Nanobody variants at a helical surface of the response regulator NreC

The target is NreC from Mucilaginibacter, the response regulator of a two-component system. The sequence used may represent a single domain of the protein.

Target sequence: MYTEKVRTFTKREMEVLDLIGEGFSSKQIAGKLFISINTVETHRRHMLEKMEVKNSMQLIRRATHALLLTESGF

Starting nanobody (VHH): EVQLLESGGGEVQPGGSLRLSCAASGFTVSRNNMHWYRQAPGKQREWVSTIYPAGLTDYAESVKGRFTISRDNAKNTLYLQMSSLRAEDTAVYYCARNKFIGSDDLVWGQGTLVTVKP

A model of the two together, with the target as the first chain:
């Protein structure tokens, strides 16, 4: 399902994803990672396309379910 | 040290309501994914609800419309408001937390028992 797609995210994409999950804006993420806002938006767009979702909230939900919540029975 | 302490469990009649609390320490609730799970006797632990840092909430189909997850950032506390309770809601309820999606495991509380009388 989407678990394998999330596992293909680069280290930089995962860093952006985690900061999106913490609720930071693109400007804040750019500052924290020392990259441009445009670079953050490019990472966000690539992750949205790969996960087949329309916005960052859907991205966080689908990625969280793929990695953490589908294994809830553990 | 990250710690979670659930409270608010007890006995309730069918159709009744309870509010569960989860006091968090060692991290900020509003910057973490916060979850409720439950485990009924003889069953696997199951996901109930999640609130994300941005405020999006999500629910298992079996509780949608009856349960509401929320948080109080000033008190660093997670809540589960349960309404229209049924016998099948009887379980030990756990709160759980993760900060990072790709590299973090869930951290669990000790659980609080909810019993819905027949």

Numbering runs sequentially along each chain and follows no antibody scheme. The site lies mainly on two helical stretches of the target. One carries the acidic D18 and E22, while the other mixes the nonpolar M57, I60, L67 and L68 with the polar R61, T64 and H65. Adjoining loops supply F24 and F74.

The starting nanobody meets this surface with all three of its binding loops, CDR1 to CDR3, and part of its framework. Each step mutates the template, meaning the best design so far, and is compared with it. All structures and outcomes come from computational assessment of the interface, not from experiments.

Step 1. Mutating L to F at position 56 and K to Y at position 99 gives a variant that scores about level with the template. In CDR2, F56 keeps target M57 and exchanges R61 for I60. In CDR3, Y99 hydrogen-bonds to target E22, which the lysine only grazes. However, binder R31 loses its hold on target E22 and F24, and binder Y52 loses target R61. Gains and losses may cancel, and neither mutation is kept.

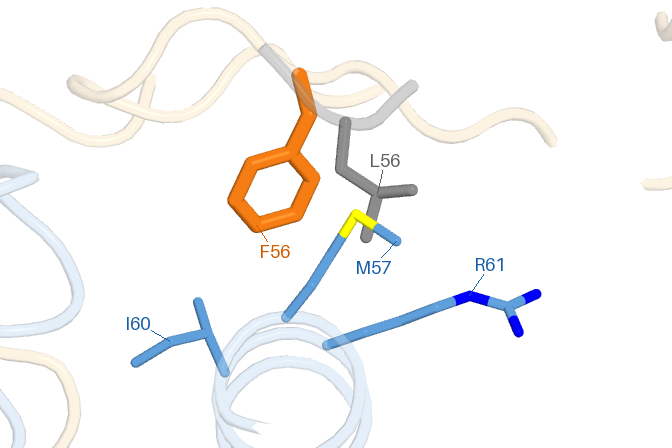
L to F at position 56 beside target M57, I60 and R61, with the old side chain in gray, the new one in orange and target residues in blue. Throughout, dashed lines are the polar contacts of just the one model drawn; a bond that most other predictions lack is treated as absent in the text.

Step 2. With H to L at position 35, the design scores below the template. This CDR1 histidine rests against target L69, whereas the leucine variant has no reliable binding arrangement. Leucine would seem to suit a nonpolar neighbor, so the ring's shape or polarity may matter.

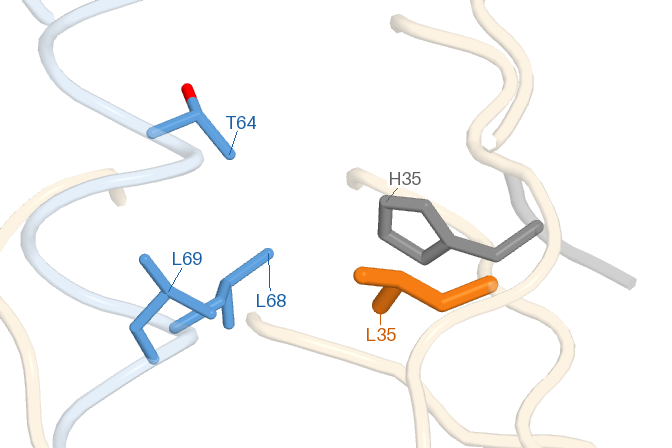
H to L at position 35, with target T64, L68 and L69.

Step 3. The mutation D to A at position 58 scores below the template. The CDR2 aspartate forms a salt bridge with target R61 and a hydrogen bond to H65. Alanine can make neither, which plausibly explains why the variant cannot be placed with confidence.

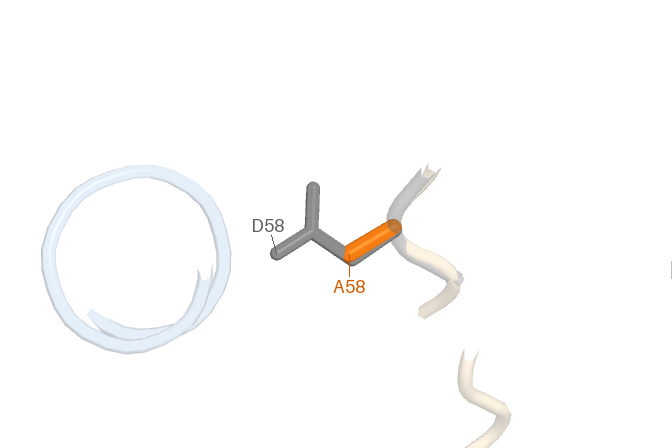
D to A at position 58, with the old binder laid onto the new pose and no target residue near enough to draw.

Step 4. Changing N to D at position 98 yields a score below the template's. The CDR3 asparagine lies against target L68. Aspartate has nearly the same shape, so the cost may come from putting a charge beside a nonpolar side chain, although the variant's own contacts are uncertain.

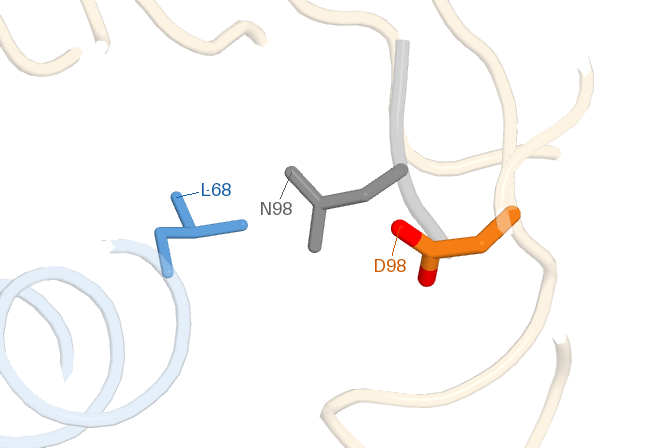
N to D at position 98, beside target L68.

Step 5. A variant with N to R at position 33 scores below the template. The CDR1 asparagine only brushes target G21 and T64, yet arginine leaves the complex poorly defined. Light contact need not mean there is room for a long, charged side chain.

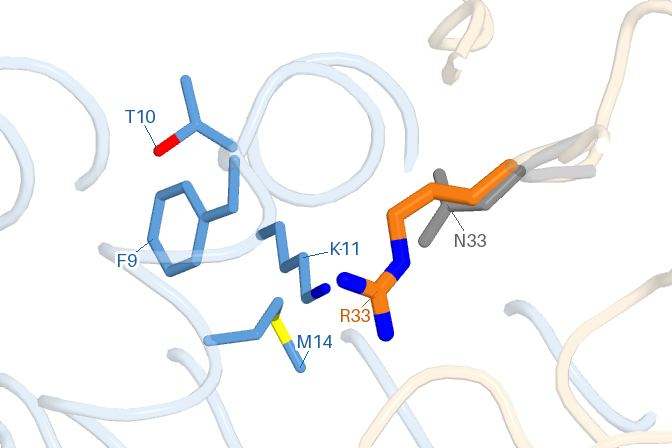
N to R at position 33, with target F9, T10, K11 and M14 and the old binder laid onto the new pose.

Step 6. Mutating D to L at position 58 puts the score below the template's, and no dependable pose emerges. Leucine is closer to aspartate in size than alanine is, but equally unable to form polar bonds with target R61 and H65. Together, the two substitutions suggest that the carboxylate is what counts.

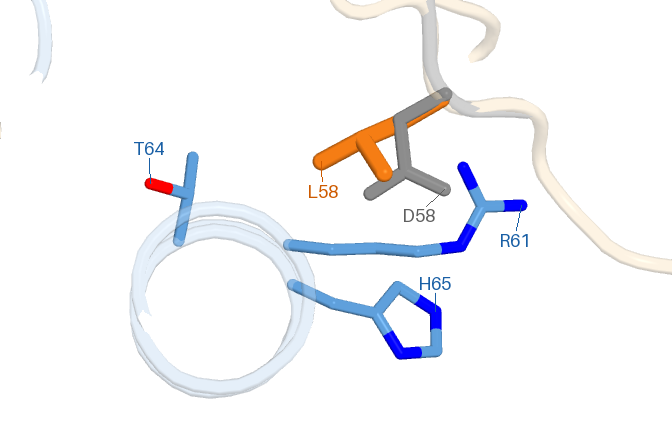
D to L at position 58, with target R61, T64 and H65 and the old binder laid onto the new pose.

Step 7. Together, K to R at position 99 and I to F at position 101 score far above the template. Where lysine scarcely reaches target E22, R99 forms salt bridges with both D18 and E22. Binder I101 lies against target L17, I60, A63 and L67, whereas F101 meets K11, M14 and E15, retaining the backbone hydrogen bond to D18. The pose shifts, and binder F100, previously against target D18 alone, now covers much of the isoleucine's former patch. Binder N33 gains a hydrogen bond to target T64, and binder H35 gains contact with target L68, while a few contacts lapse, including that of binder N98 with L68. Better charge pairing and a reseated CDR3 may both contribute, but neither mutation can be credited alone. Both enter the template.

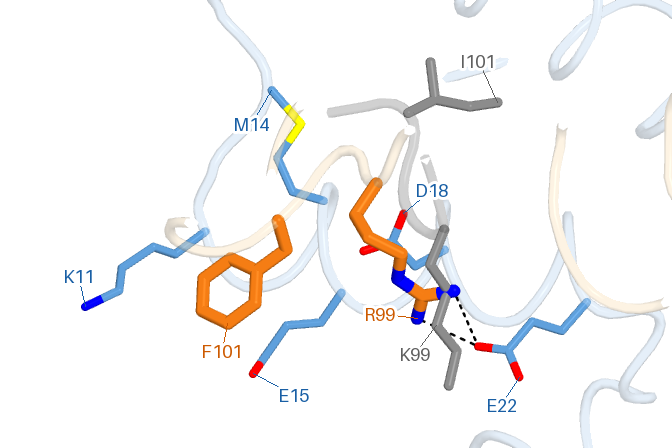
K to R at position 99 and I to F at position 101, with target K11, M14, E15, D18 and E22 and the old binder laid onto the new pose.

Step 8. With L to S at position 56, the design scores far below the new template. Leucine sits against target M57 and R61, and the serine variant finds no trustworthy placement. A small polar group probably covers the methionine poorly, consistent with the tolerance of phenylalanine in the pair from step 1.

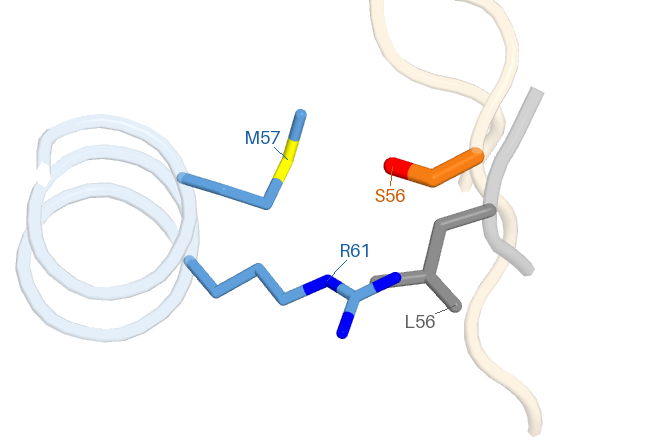
L to S at position 56, with target M57 and R61.

Step 9. The mutation Y to Q at position 52 scores below the template. The CDR2 tyrosine spans target I60, R61 and T64, while glutamine only skims G21 and I60. Binder W47 also loses target L68, and binder D58 loses its hydrogen bond to target H65. The ring therefore appears to help seat its neighbors as well.

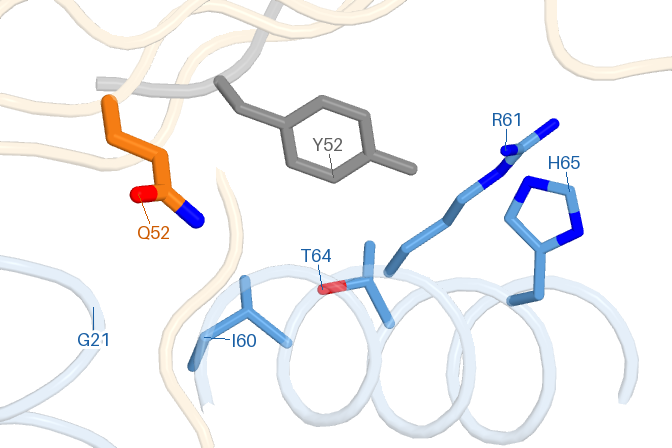
Y to Q at position 52, with target G21, I60, R61, T64 and H65.

Step 10. Combining F to Q at position 100 with D to Y at position 105 gives a score far below the template's. Binder F100 bridges both helical stretches, contacting target M14, L17, D18, A63, T64 and L67, and its backbone hydrogen-bonds to D18. Binder D105, also in CDR3, has no stable target partner. The variant's pose is unresolved. Loss of the nonpolar ring is the likelier cause, though this step cannot separate the mutations.

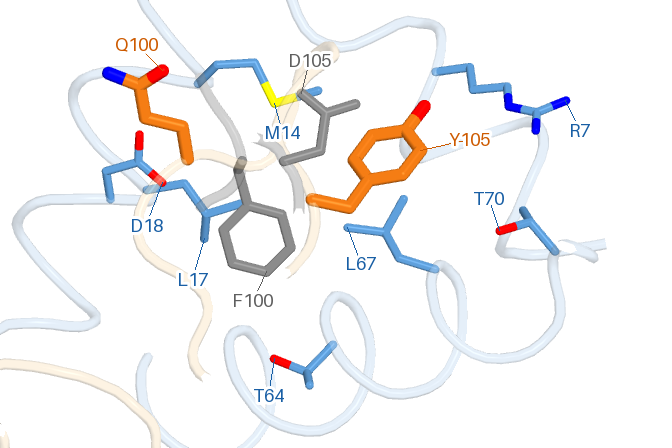
F to Q at position 100 and D to Y at position 105, with target R7, M14, L17, D18, T64, L67 and T70.

Step 11. A variant carrying N to R at position 33 and Y to F at position 52 scores far below the template and cannot be positioned reliably. It gives up the asparagine that now hydrogen-bonds to target T64, along with the hydroxyl of the ring beside target I60, R61 and T64. Step 5 casts suspicion on the arginine, but the hydroxyl may also matter.

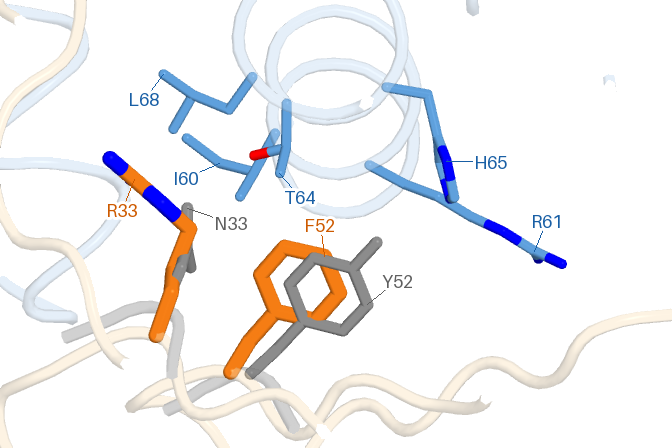
N to R at position 33 and Y to F at position 52, with target I60, R61, T64, H65 and L68.

Step 12. Changing F to K at position 100 drops the score far below the template's. Lysine would bring a charge into the largely nonpolar patch around target M14, L17, A63 and L67, where the phenyl ring sits. The expense of burying that charge may explain the lack of a convincing complex.

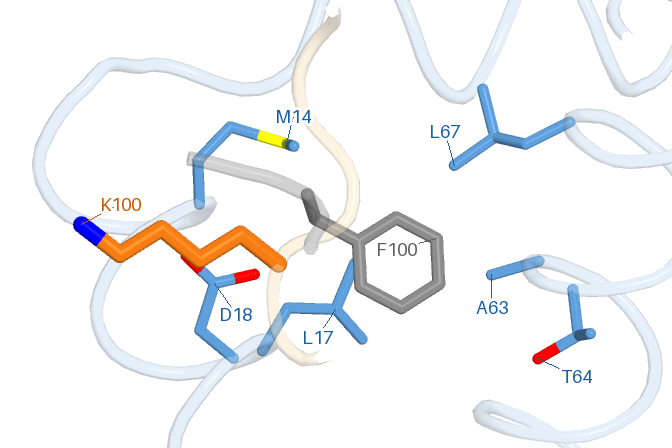
F to K at position 100, with target M14, L17, D18, A63, T64 and L67.

Step 13. The mutation F to L at position 100 also scores far below the template and leaves the pose uncertain. Leucine preserves nonpolar character, so hydrophobicity alone seems insufficient. Reaching from target M14 and L17 across to A63 and L67 probably takes a larger, flat ring.

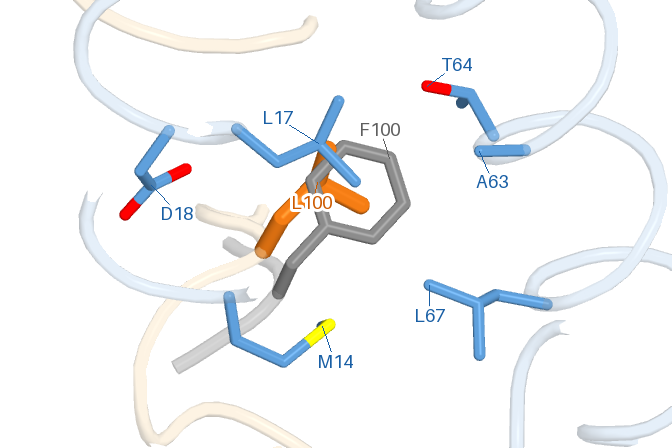
F to L at position 100, with target M14, L17, D18, A63, T64 and L67.

Step 14. With R to P at position 99, the variant scores far below the template. Proline cannot reproduce arginine's salt bridges to target D18 and E22, and no credible arrangement replaces them. Its constrained backbone may also distort CDR3 just ahead of binder F100 and F101.

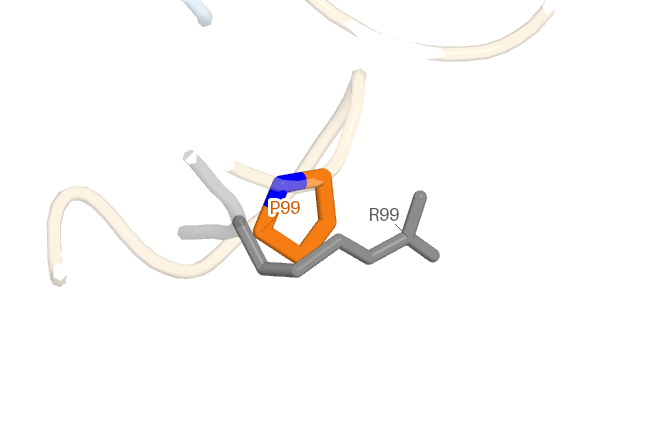
R to P at position 99, with the old binder laid onto the new pose and no target residue near enough to draw.

Step 15. Mutating R to F at position 99 gives a score far below the template's, again without a settled pose. Phenylalanine is bulky and free of proline's backbone constraint, but offers no charge to target D18 and E22. This suggests that the acidic pair needs a complementary partner more than it needs covering.

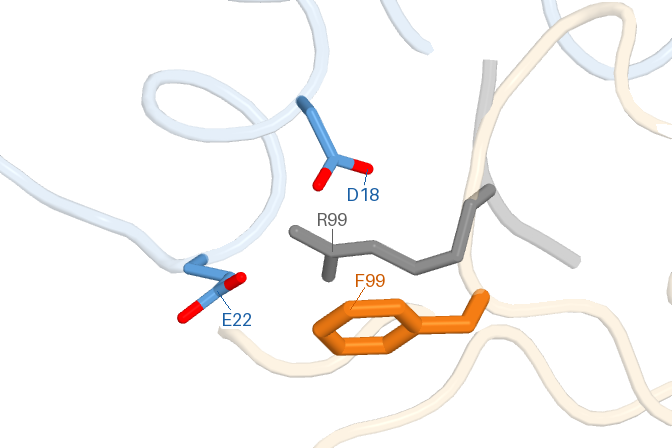
R to F at position 99, with target D18 and E22.

Step 16. With L to W at position 106, the design scores far above the template. This CDR3 leucine touches target E71 and F74, whereas tryptophan keeps E71 and reaches L67 in place of F74. In the framework, binder Y37 gains a hydrogen bond to the backbone of target L68 and contact with E71, and binder Q44 meets target G73. Binder N98 loses target L67, and binder W108 loses target F74. The broad indole plausibly fills this edge of the interface better and helps the framework engage. The mutation is carried forward.

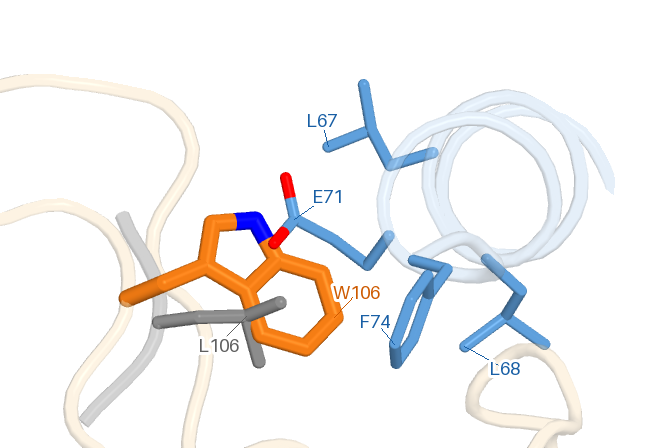
L to W at position 106, with target L67, L68, E71 and F74.

Step 17. Together, Y to W at position 52 and R to K at position 99 score far below the template, and the binding geometry becomes unclear. Tryptophan may be too large for the tyrosine's place against target I60, R61 and T64. Lysine keeps the positive charge but may not span target D18 and E22 as arginine's forked tip does. Either mutation, or both, could be responsible.

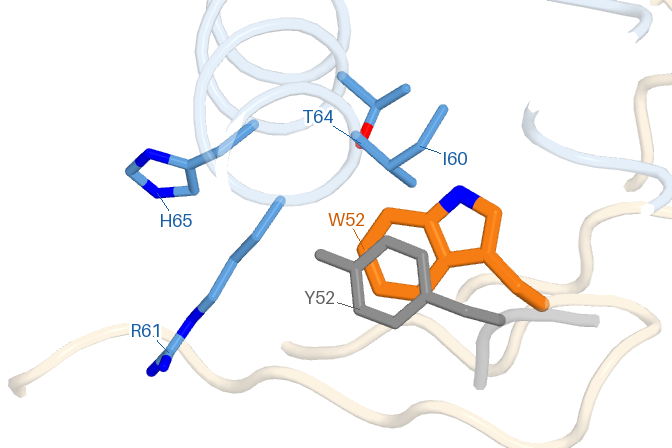
Y to W at position 52, with target I60, R61, T64 and H65.

The best design is the variant from step 16, which carries K to R at position 99, I to F at position 101 and L to W at position 106. It scores far above the starting nanobody, and its interface is predicted with confidence.

Final sequence: EVQLLESGGGEVQPGGSLRLSCAASGFTVSRNNMHWYRQAPGKQREWVSTIYPAGLTDYAESVKGRFTISRDNAKNTLYLQMSSLRAEDTAVYYCARNRFFGSDDWVWGQGTLVTVKP

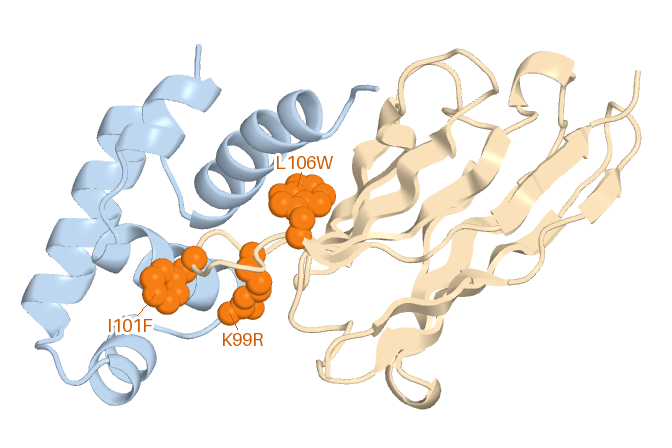
The whole final complex, with the target in pale blue, the binder in pale orange and the side chains that differ from the start as orange spheres.

Against this target, the predictions favor a CDR3 that combines a positive charge with large aromatic side chains. Arginine at position 99 pairs with target D18 and E22, phenylalanine at 100 bridges the helical stretches, and tryptophan at 106 lies against target L67 and E71. Phenylalanine at 101 is favored in combination with R99, though its separate contribution is unknown. In CDR2, they favor tyrosine at 52, a sizeable nonpolar residue at 56 against target M57, and aspartate at 58 for target R61 and H65. Asparagine at 33 and histidine at 35 support the interface from CDR1.

The predictions disfavor a smaller or charged residue at binder position 100, proline or phenylalanine at 99, glutamine at 52, serine at 56 and loss of the carboxylate at 58. Arginine at 33, leucine at 35 and aspartate at 98 are also best avoided, although as single mutations they are assessed only in the starting design.